The target is a Cro/C1-type HTH DNA-binding domain protein.

Target sequence: MYHVDVNKLNGKIAERNTTKEALADAIGINRSTFYRRLKTSTLTIRDIHGICKELSLTANEAVEIFLAA

Starting nanobody, numbered sequentially along the chain: QVQLVESGGGLVQAGGSLRLSCAASGRTSGISIVGWFRQAQGKEREFVATIIWIGDITYYTNSVKGRFTISRDDATNTVYLQMNSLKPEDTAIYYCAARTGDVTLNVVSRSLYAYWGQGTQVTVSS

A model of the two together, with the target as the first chain:
Amino acid sequence: MYHVDVNKLNGKIAERNTTKEALADAIGINRSTFYRRLKTSTLTIRDIHGICKELSLTANEAVEIFLAA
Amino acid sequence: QVQLVESGGGLVQAGGSLRLSCAASGRTSGISIVGWFRQAQGKEREFVATIIWIGDITYYTNSVKGRFTISRDDATNTVYLQMNSLKPEDTAIYYCAARTGDVTLNVVSRSLYAYWGQGTQVTVSS
């Protein structure tokens, strides 16, 4: 089962000078829901699209972060 | 409520190419993920490639990465699988499958796909 590579996600958040809290707000979910979905790998397509848009991720970056083996 | 029809299979020499099509009809506005699976004789149906509708994110099983390309044409509700540098090991029945709604990214689990085509045979001769 694939999982979220939280280290790579955190790296992109830092690179874009933002926070997980600001990212959760930007994609329209509360922070506790965001952290829970990260921990349990239950981010939805809408969540992932919002993250990719906010962080300006390429498709390759999205695969490496959200579909990590 | 979604119907999928595969086409484009056939017999091809090793090293050759084929392009599979998956035409979607019915309530297609709800499609969120389309995947290709394949089943070789005596094996379980296995994941090949997927395209996530929003953002056009694509993902491939390791054995086809660099050789296969999944794409879609929104105007015709058709998903393509371009298969290059084909090997005898690629011989299988190829199925397209779809998920609808705002689902999780478990793209490789065939049990999560609600809609399936009837399959198209690809045979790669050595």
């Amino acid at each position: 089962m694939y999982h979220v590579d939280v280290n790579k996600l955190n790296g992109k958040i830092a690179e874009r000078n933002t926070t997980k809290e600001a990212l959760a707000d930007a994609i329209g979910i509360n922070r506790s829901t965001f952290y829970r979905r990260l921990k349990t790998s239950t981010l939805t397509i809408r969540d992932i699209h919002g993250i990719c848009k906010e962080l300006s991720l390429t498709a390759n970056e999205a695969v490496e972060i959200f579909l990590a083996a | 409520q979604v119907q999928l029809v595969e086409s484009g299979g056939g017999l091809v020499q090793a090293g050759g190419s084929l392009r599979l099509s998956c035409a979607a009809s019915g309530r297609t506005s709800g499609i969120s993920i389309v995947g290709w699976f394949r089943q070789a004789q005596g094996k379980e149906r296995e994941f090949v490639a997927t395209i996530i509708w929003i953002g056009d994110i694509t993902y491939y099983t390791n054995s086809v990465k660099g050789r296969f390309t999944i794409s879609r044409d929104d105007a015709t509700n058709t998903v393509y699988l371009q298969m290059n540098s084909l090997k005898p090991e690629d011989t299988a029945i190829y199925y397209c499958a779809a998920r609808t709604g705002d689902v999780t990214l478990n793209v490789v689990s065939r049990s999560l796909y609600a809609y399936w085509g009837q399959g198209t045979q690809v045979t790669v001769s050595s």

All structures and binding effects here are computational predictions, with no experimental measurements behind them.

## Mutant 1: G55D

The binder's Gly55, in CDR2, only grazes target His49. If we introduce G55D, the prediction is looser binding than the starting design, our first baseline. The mutant has no reliable pose, so its contacts are unknown. The loop, in its present form, may depend on glycine's flexibility.

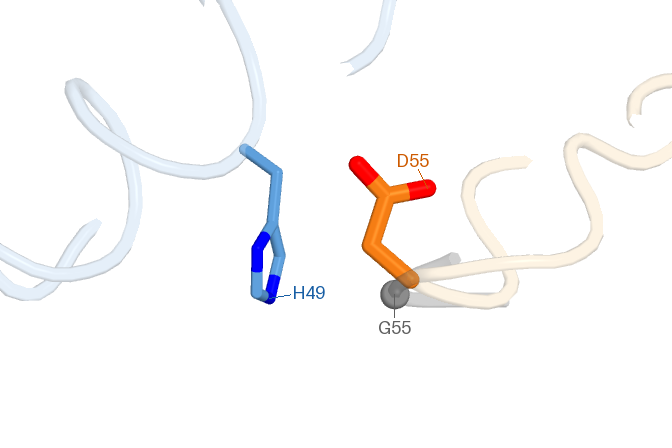
G55D laid onto the baseline pose near target His49, with the old residue gray, the new one orange and the target blue. Throughout, dashed lines are the polar contacts of just the one model drawn; the text counts only contacts that most of the models share.

## Mutant 2: T58I/Y59A/T104L

On the binder, Thr58 brushes target Val63, and Thr104 in CDR3 rests on target Thr42. Tyr59 hydrogen-bonds to the target's Tyr2 and packs against its Tyr2, Val63 and Leu67. Note that T58I/Y59A/T104L weakens predicted affinity. No dependable pose emerges. Alanine may be too small to cover this hydrophobic patch, though any of the edits could be responsible.

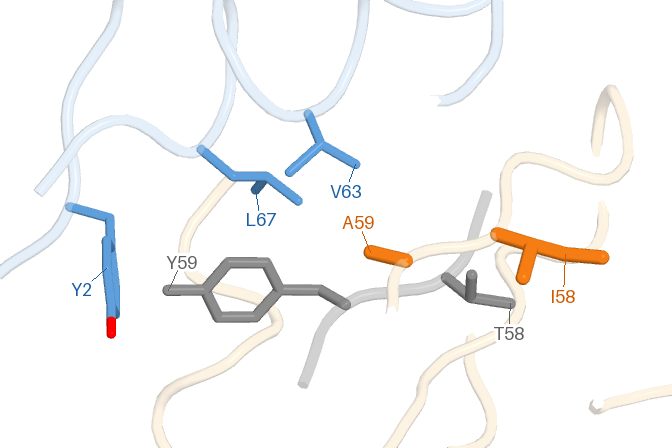
Y59A and T58I with target Tyr2, Val63 and Leu67.

## Mutant 3: L105N/V107S

The binder's Leu105 sits against target Ile45, Ile48 and Leu67, while its Val107 just reaches target Leu67. The binder with L105N/V107S is predicted to underperform the baseline. Its placement is uncertain. Both edits put polar groups by a hydrocarbon surface, and leucine probably has more to lose.

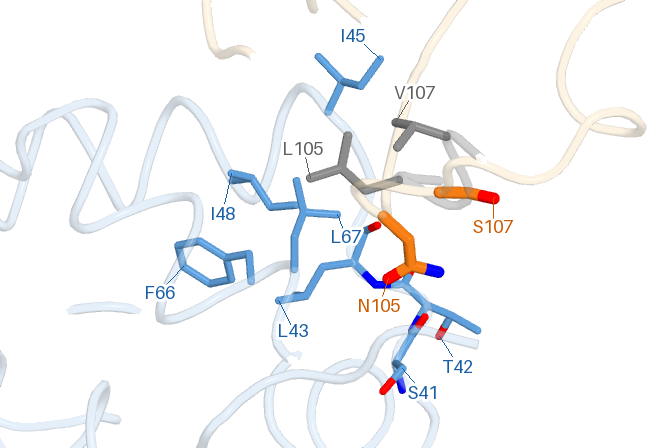
L105N/V107S laid onto the baseline pose near target Ile45, Ile48 and Leu67.

## Mutant 4: S32K/T58L/Y59E

Binder Ser32, in CDR1, and Thr58 lightly touch target Ile45 and Val63, respectively. Binder Tyr59 covers target Tyr2, Val63 and Leu67. In our computational screen, S32K/T58L/Y59E is predicted to weaken binding. The model finds no convincing pose. Burying glutamate's charge on that patch is a plausible cost, but it is not tested alone.

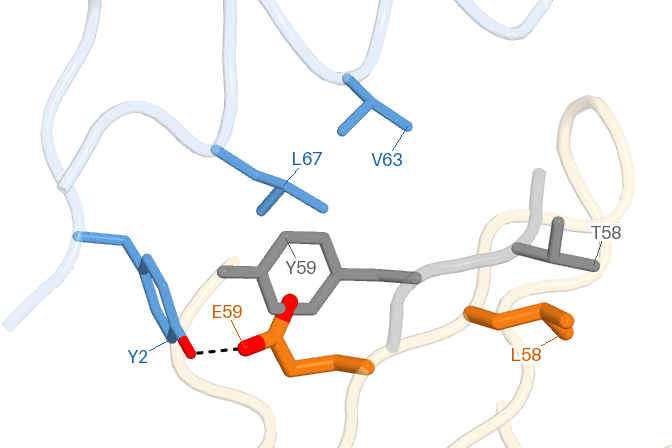
Y59E and T58L with target Tyr2, Val63 and Leu67.

## Mutant 5: T58K

The binder's Thr58 makes only glancing contact with target Val63. If we introduce T58K, we see tighter predicted binding, and this mutant becomes the baseline. Lys58 touches Val63 just as lightly, and binder Ile33 stops packing against target Ile45. The contacts do not explain the gain.

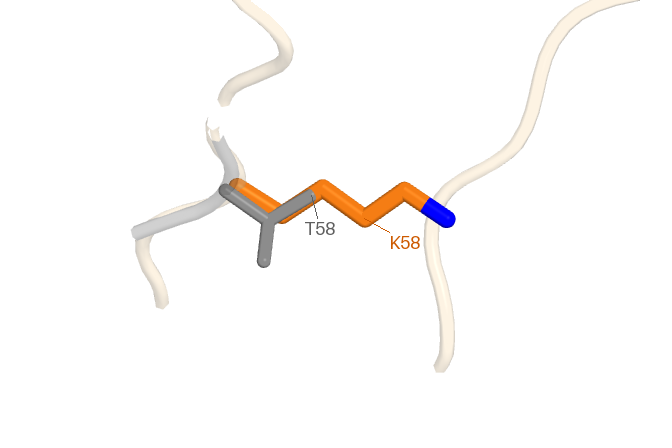
T58K, with no target residue close enough to be drawn.

## Mutant 6: G55N

Binder Gly55 lies at the edge of target His49. Note that G55N sharply weakens predicted affinity. There is no trustworthy pose to inspect. Neutral asparagine fares poorly too, which suggests that the difficulty in this version of CDR2 is fitting a side chain, whatever its charge.

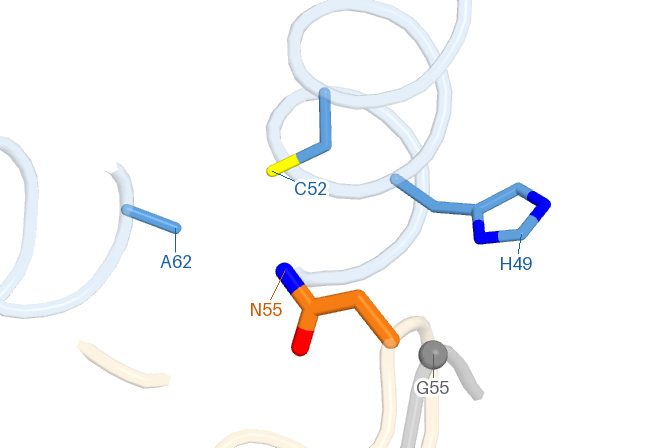
G55N with target His49, Cys52 and Ala62.

## Mutant 7: I54V/Y59V/V108N

Binder Ile54 contacts target Ile45 and His49. Binder Tyr59 spans target Tyr2, Val63 and Leu67, and Val108 also leans on that Tyr2. The binder with I54V/Y59V/V108N is predicted to outbind the baseline by a wide margin and replaces it.

Val54 keeps only His49, while Val59 and Asn108 both pack against Tyr2, so Tyr59's ring and hydrogen bond prove dispensable here. Binder Ile57 gains target Ala59, and binder Val103 now packs against target Ile45. Smaller CDR2 side chains may let the loops settle differently, but this mutant cannot apportion the credit.

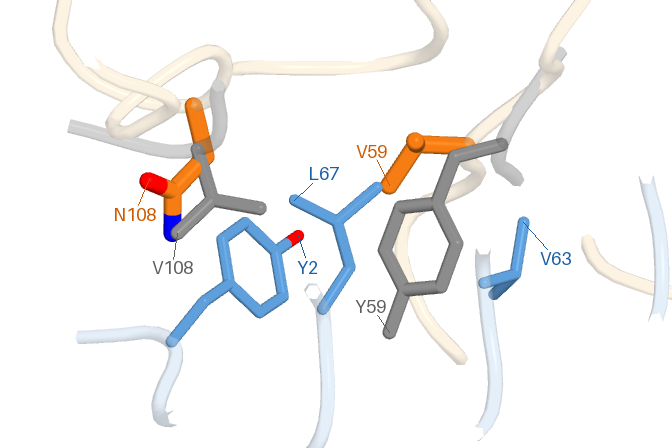
Y59V and V108N with target Tyr2, Val63 and Leu67.

## Mutant 8: V59I/D102H/L105D

Binder Val59 rests on target Tyr2, and Leu105 on target Thr44, Ile45, Ile48 and Leu67. Binder Asp102 packs against the target's Thr44 and Arg46, hydrogen-bonding to Thr44 and the backbone of Ile45 and Arg46. In our screen, V59I/D102H/L105D is predicted to weaken binding greatly. No reliable pose results. Removing a carboxylate from a polar site and adding one to a hydrophobic site could both hurt.

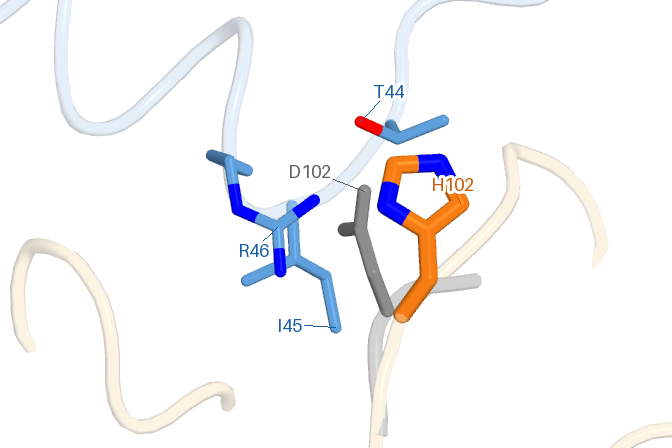
D102H laid onto the baseline pose near target Thr44, Ile45 and Arg46.

## Mutant 9: N108V

The binder's Asn108 packs against target Tyr2. If we introduce N108V, restoring the original residue, the prediction is looser binding. Val108 still meets Tyr2, but contacts shift elsewhere. Binder Ile33 and Val54 take over target Ile45 from Ile52 and Val103, binder Val59 gains target Leu67, and binder Ile57 loses target Ala59. This single edit supports asparagine at 108, perhaps for its effect on how the whole binder sits.

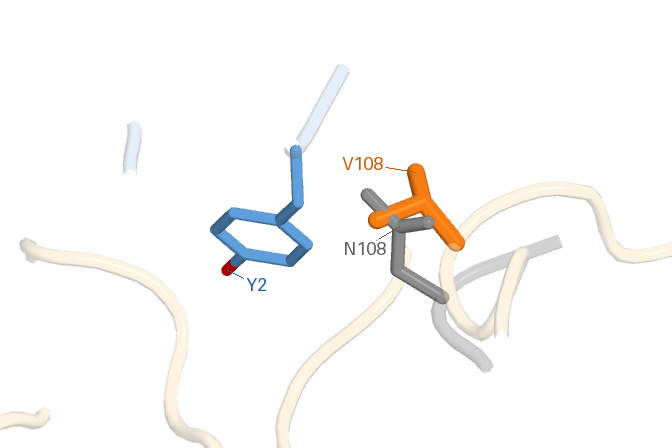
N108V with target Tyr2.

## Mutant 10: D56F/I57M/T104Y

Binder Asp56 grazes target Ala59, Ile57 lies against target Ala59 and Ala62, and Thr104 skims target Thr42, Leu43 and Thr44. Note that D56F/I57M/T104Y greatly weakens predicted affinity.

Phe56 now covers the target's Cys52 and Ala59, and Met57 its Ala62, Val63 and Leu67. Tyr104 reaches the target's Leu43, Ile45, Ile48, Phe66 and Leu67, hydrogen-bonding to the Phe66 backbone. However, the backbone hydrogen bond to target Ile45 passes from binder Val103 to Asp102, and those two stop packing against Ile45 and Arg46, respectively. The added bulk may push CDR3 out of register.

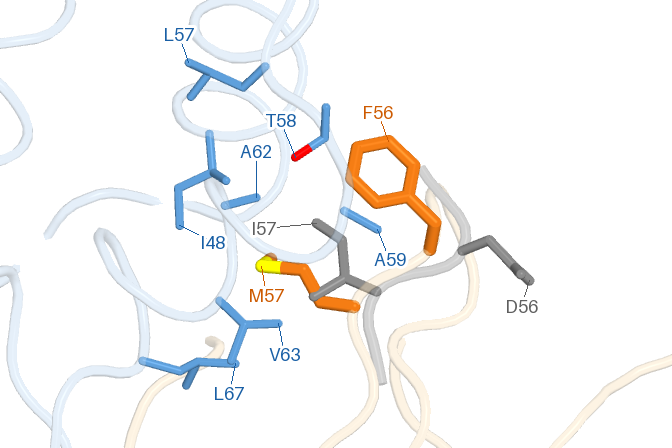
I57M and D56F with target Ala59, Ala62, Val63 and Leu67.

## Mutant 11: W53V/G55D

Binder Trp53 has no consistent target contact, and Gly55 now brushes target Ala59. The binder with W53V/G55D is predicted to outbind the baseline, and both edits carry forward. Val53 also lacks a steady contact, but Asp55 packs against target His49 and hydrogen-bonds to it, a natural pairing of carboxylate and imidazole. G55D alone did worse in the starting design, so removing tryptophan, or the edits adopted since, may be what lets aspartate fit.

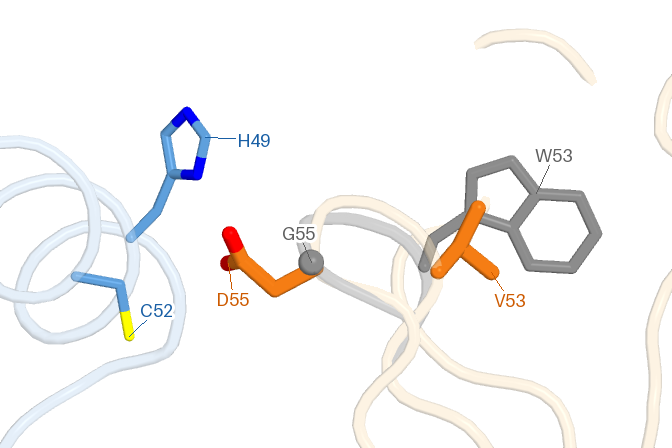
G55D and W53V with target His49 and Cys52.

## Mutant 12: D56E/D102S/V103I

Binder Asp56 hardly reaches target Ala59, while Asp102 hydrogen-bonds along target Thr44 to Arg46. Binder Val103 packs against target Ile45 and pairs with its backbone. In our screen, D56E/D102S/V103I is predicted to weaken binding greatly. The pose is unresolved. Serine probably cannot replace aspartate's hydrogen bonds, though the other edits may contribute.

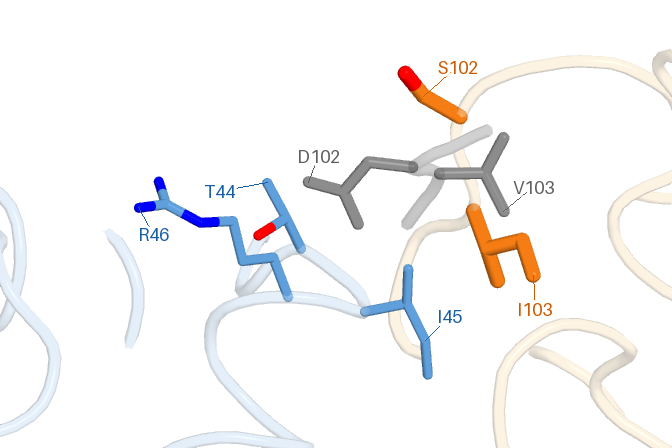
D102S and V103I with target Thr44, Ile45 and Arg46.

## Mutant 13: D102E/T104N

Binder Asp102 holds target Thr44, Ile45 and Arg46, and Thr104 rests on target Thr42. If we introduce D102E/T104N, we see much looser predicted binding. Glu102 keeps aspartate's contacts, Asn104 leaves Thr42 to graze target Leu43 and Thr44, and binder Leu105 gains Leu43. These modest changes hardly explain the drop, though the longer acid may strain the loop.

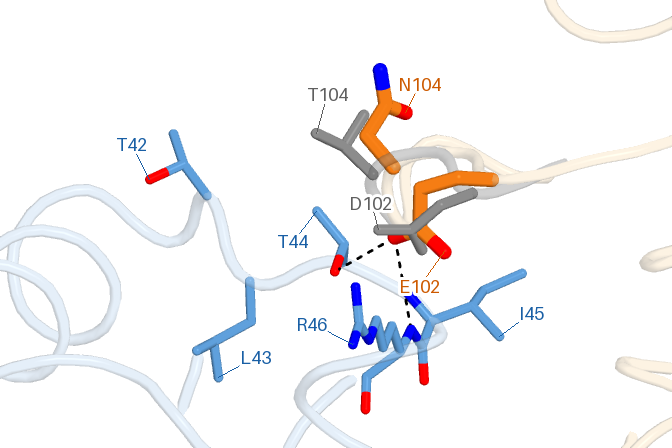
D102E/T104N with target Thr42 through Arg46.

## Mutant 14: L105G

The binder's Leu105 nestles among target Thr44, Ile45, Ile48 and Leu67. Note that L105G severely weakens predicted affinity. The model cannot place the mutant with confidence. This edit isolates leucine's importance: glycine presumably leaves the hydrophobic site empty and makes CDR3 floppier.

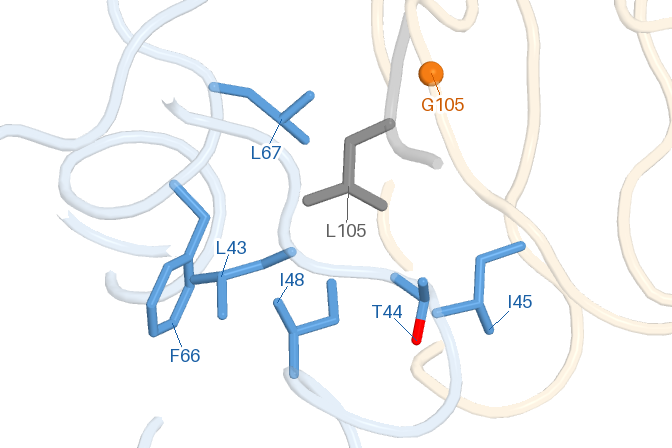
L105G laid onto the baseline pose near target Thr44, Ile45, Ile48 and Leu67.

## Mutant 15: I33L/I57H/D102N

Binder Ile33 skims target Ile45, Ile57 covers target Ala59 and Ala62, and Asp102 hydrogen-bonds along target Thr44 to Arg46. The binder with I33L/I57H/D102N is predicted to fall far below the baseline. It has no dependable pose. Asparagine lacks the charge that suits those backbone NH groups, and histidine may fit poorly against two alanines, but the effects cannot be separated.

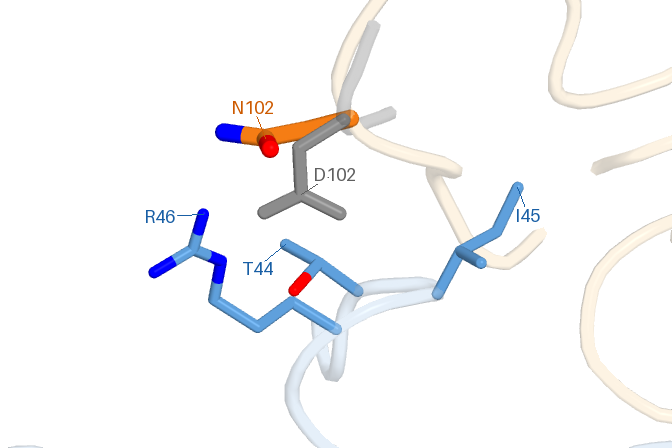
D102N laid onto the baseline pose near target Thr44, Ile45 and Arg46.

## Mutant 16: D55M/L105N/V107Y

Binder Asp55 hydrogen-bonds to target His49, Leu105 fills the site around target Ile45, Ile48 and Leu67, and Val107 brushes target Tyr2. In our screen, D55M/L105N/V107Y is predicted to weaken binding greatly. Met55 packs against the target's Ile48 and His49 without the hydrogen bond. Asn105 instead bonds to the backbone of target Tyr2 and Ser41, while Tyr107 takes up Ile45 and Leu67. The rearrangement seems a poor substitute for leucine's fit and aspartate's bond.

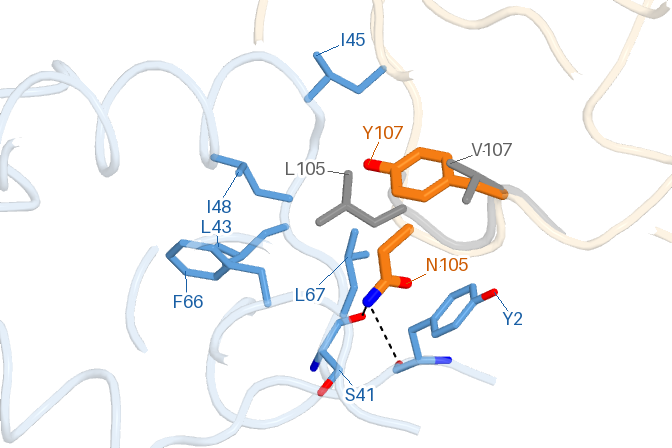
L105N and V107Y with target Tyr2, Ser41, Ile45 and Leu67.

## Mutant 17: V54I/L105I/N108I

Binder Val54 contacts target His49, Leu105 contacts target Thr44, Ile45, Ile48 and Leu67, and Asn108 contacts target Tyr2. If we introduce V54I/L105I/N108I, the prediction is much looser binding. All those contacts persist, and Ile105 adds target Leu43 and Phe66, plus a backbone hydrogen bond to Leu43. The contacts therefore give no explanation, although losing Asn108 was also unfavorable in mutant 9.

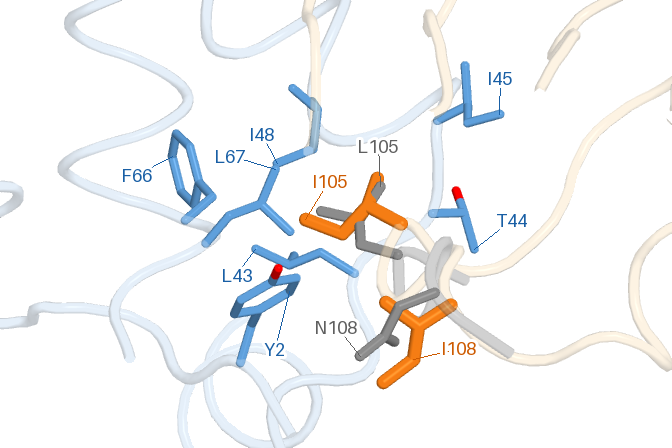
L105I and N108I with target Tyr2, Leu43, Ile45, Phe66 and Leu67.

## Final design and target preferences

The best design is mutant 11, which carries W53V/I54V/G55D/T58K/Y59V/V108N. Its modelled interface is confident, and it is predicted to bind far better than the start.

Final sequence: QVQLVESGGGLVQAGGSLRLSCAASGRTSGISIVGWFRQAQGKEREFVATIIVVDDIKVYTNSVKGRFTISRDDATNTVYLQMNSLKPEDTAIYYCAARTGDVTLNVNSRSLYAYWGQGTQVTVSS

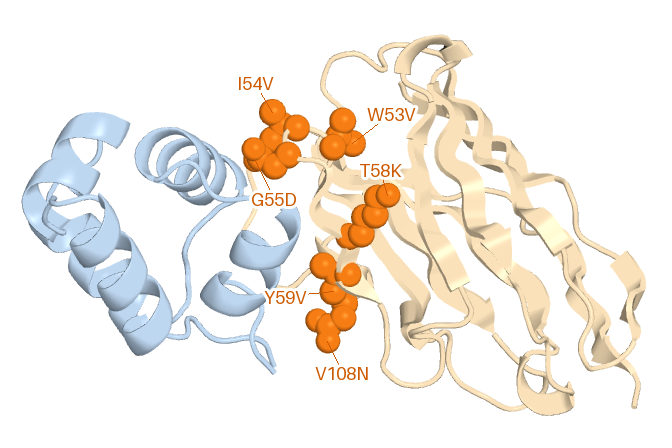
The final complex, with the target pale blue, the binder pale orange and side chains that differ from the start as orange spheres.

In CDR3, the predictions favor Asp102 against target Thr44 to Arg46, Val103 paired with the target Ile45 backbone, Thr104 on target Thr42, and Leu105 among target Ile45, Ile48 and Leu67. Every mutant that changes binder position 102, 104 or 105 does worse, although only L105G is tested alone. Beside target Tyr2, polar Asn108 is preferred to valine.

In CDR2, they favor aliphatic side chains: Ile52 on target Ile45, Val54 on target His49, Ile57 on target Ala59 and Ala62, and Val59 on target Tyr2. Lys58 helps for reasons that remain unclear. Asp55 supplies a hydrogen bond to target His49, but is favored only in the remodelled loop with Val53.

The predictions argue against shrinking binder Leu105 or making it polar, replacing Asp102 even with a close relative, and adding bulk merely to touch more of the target.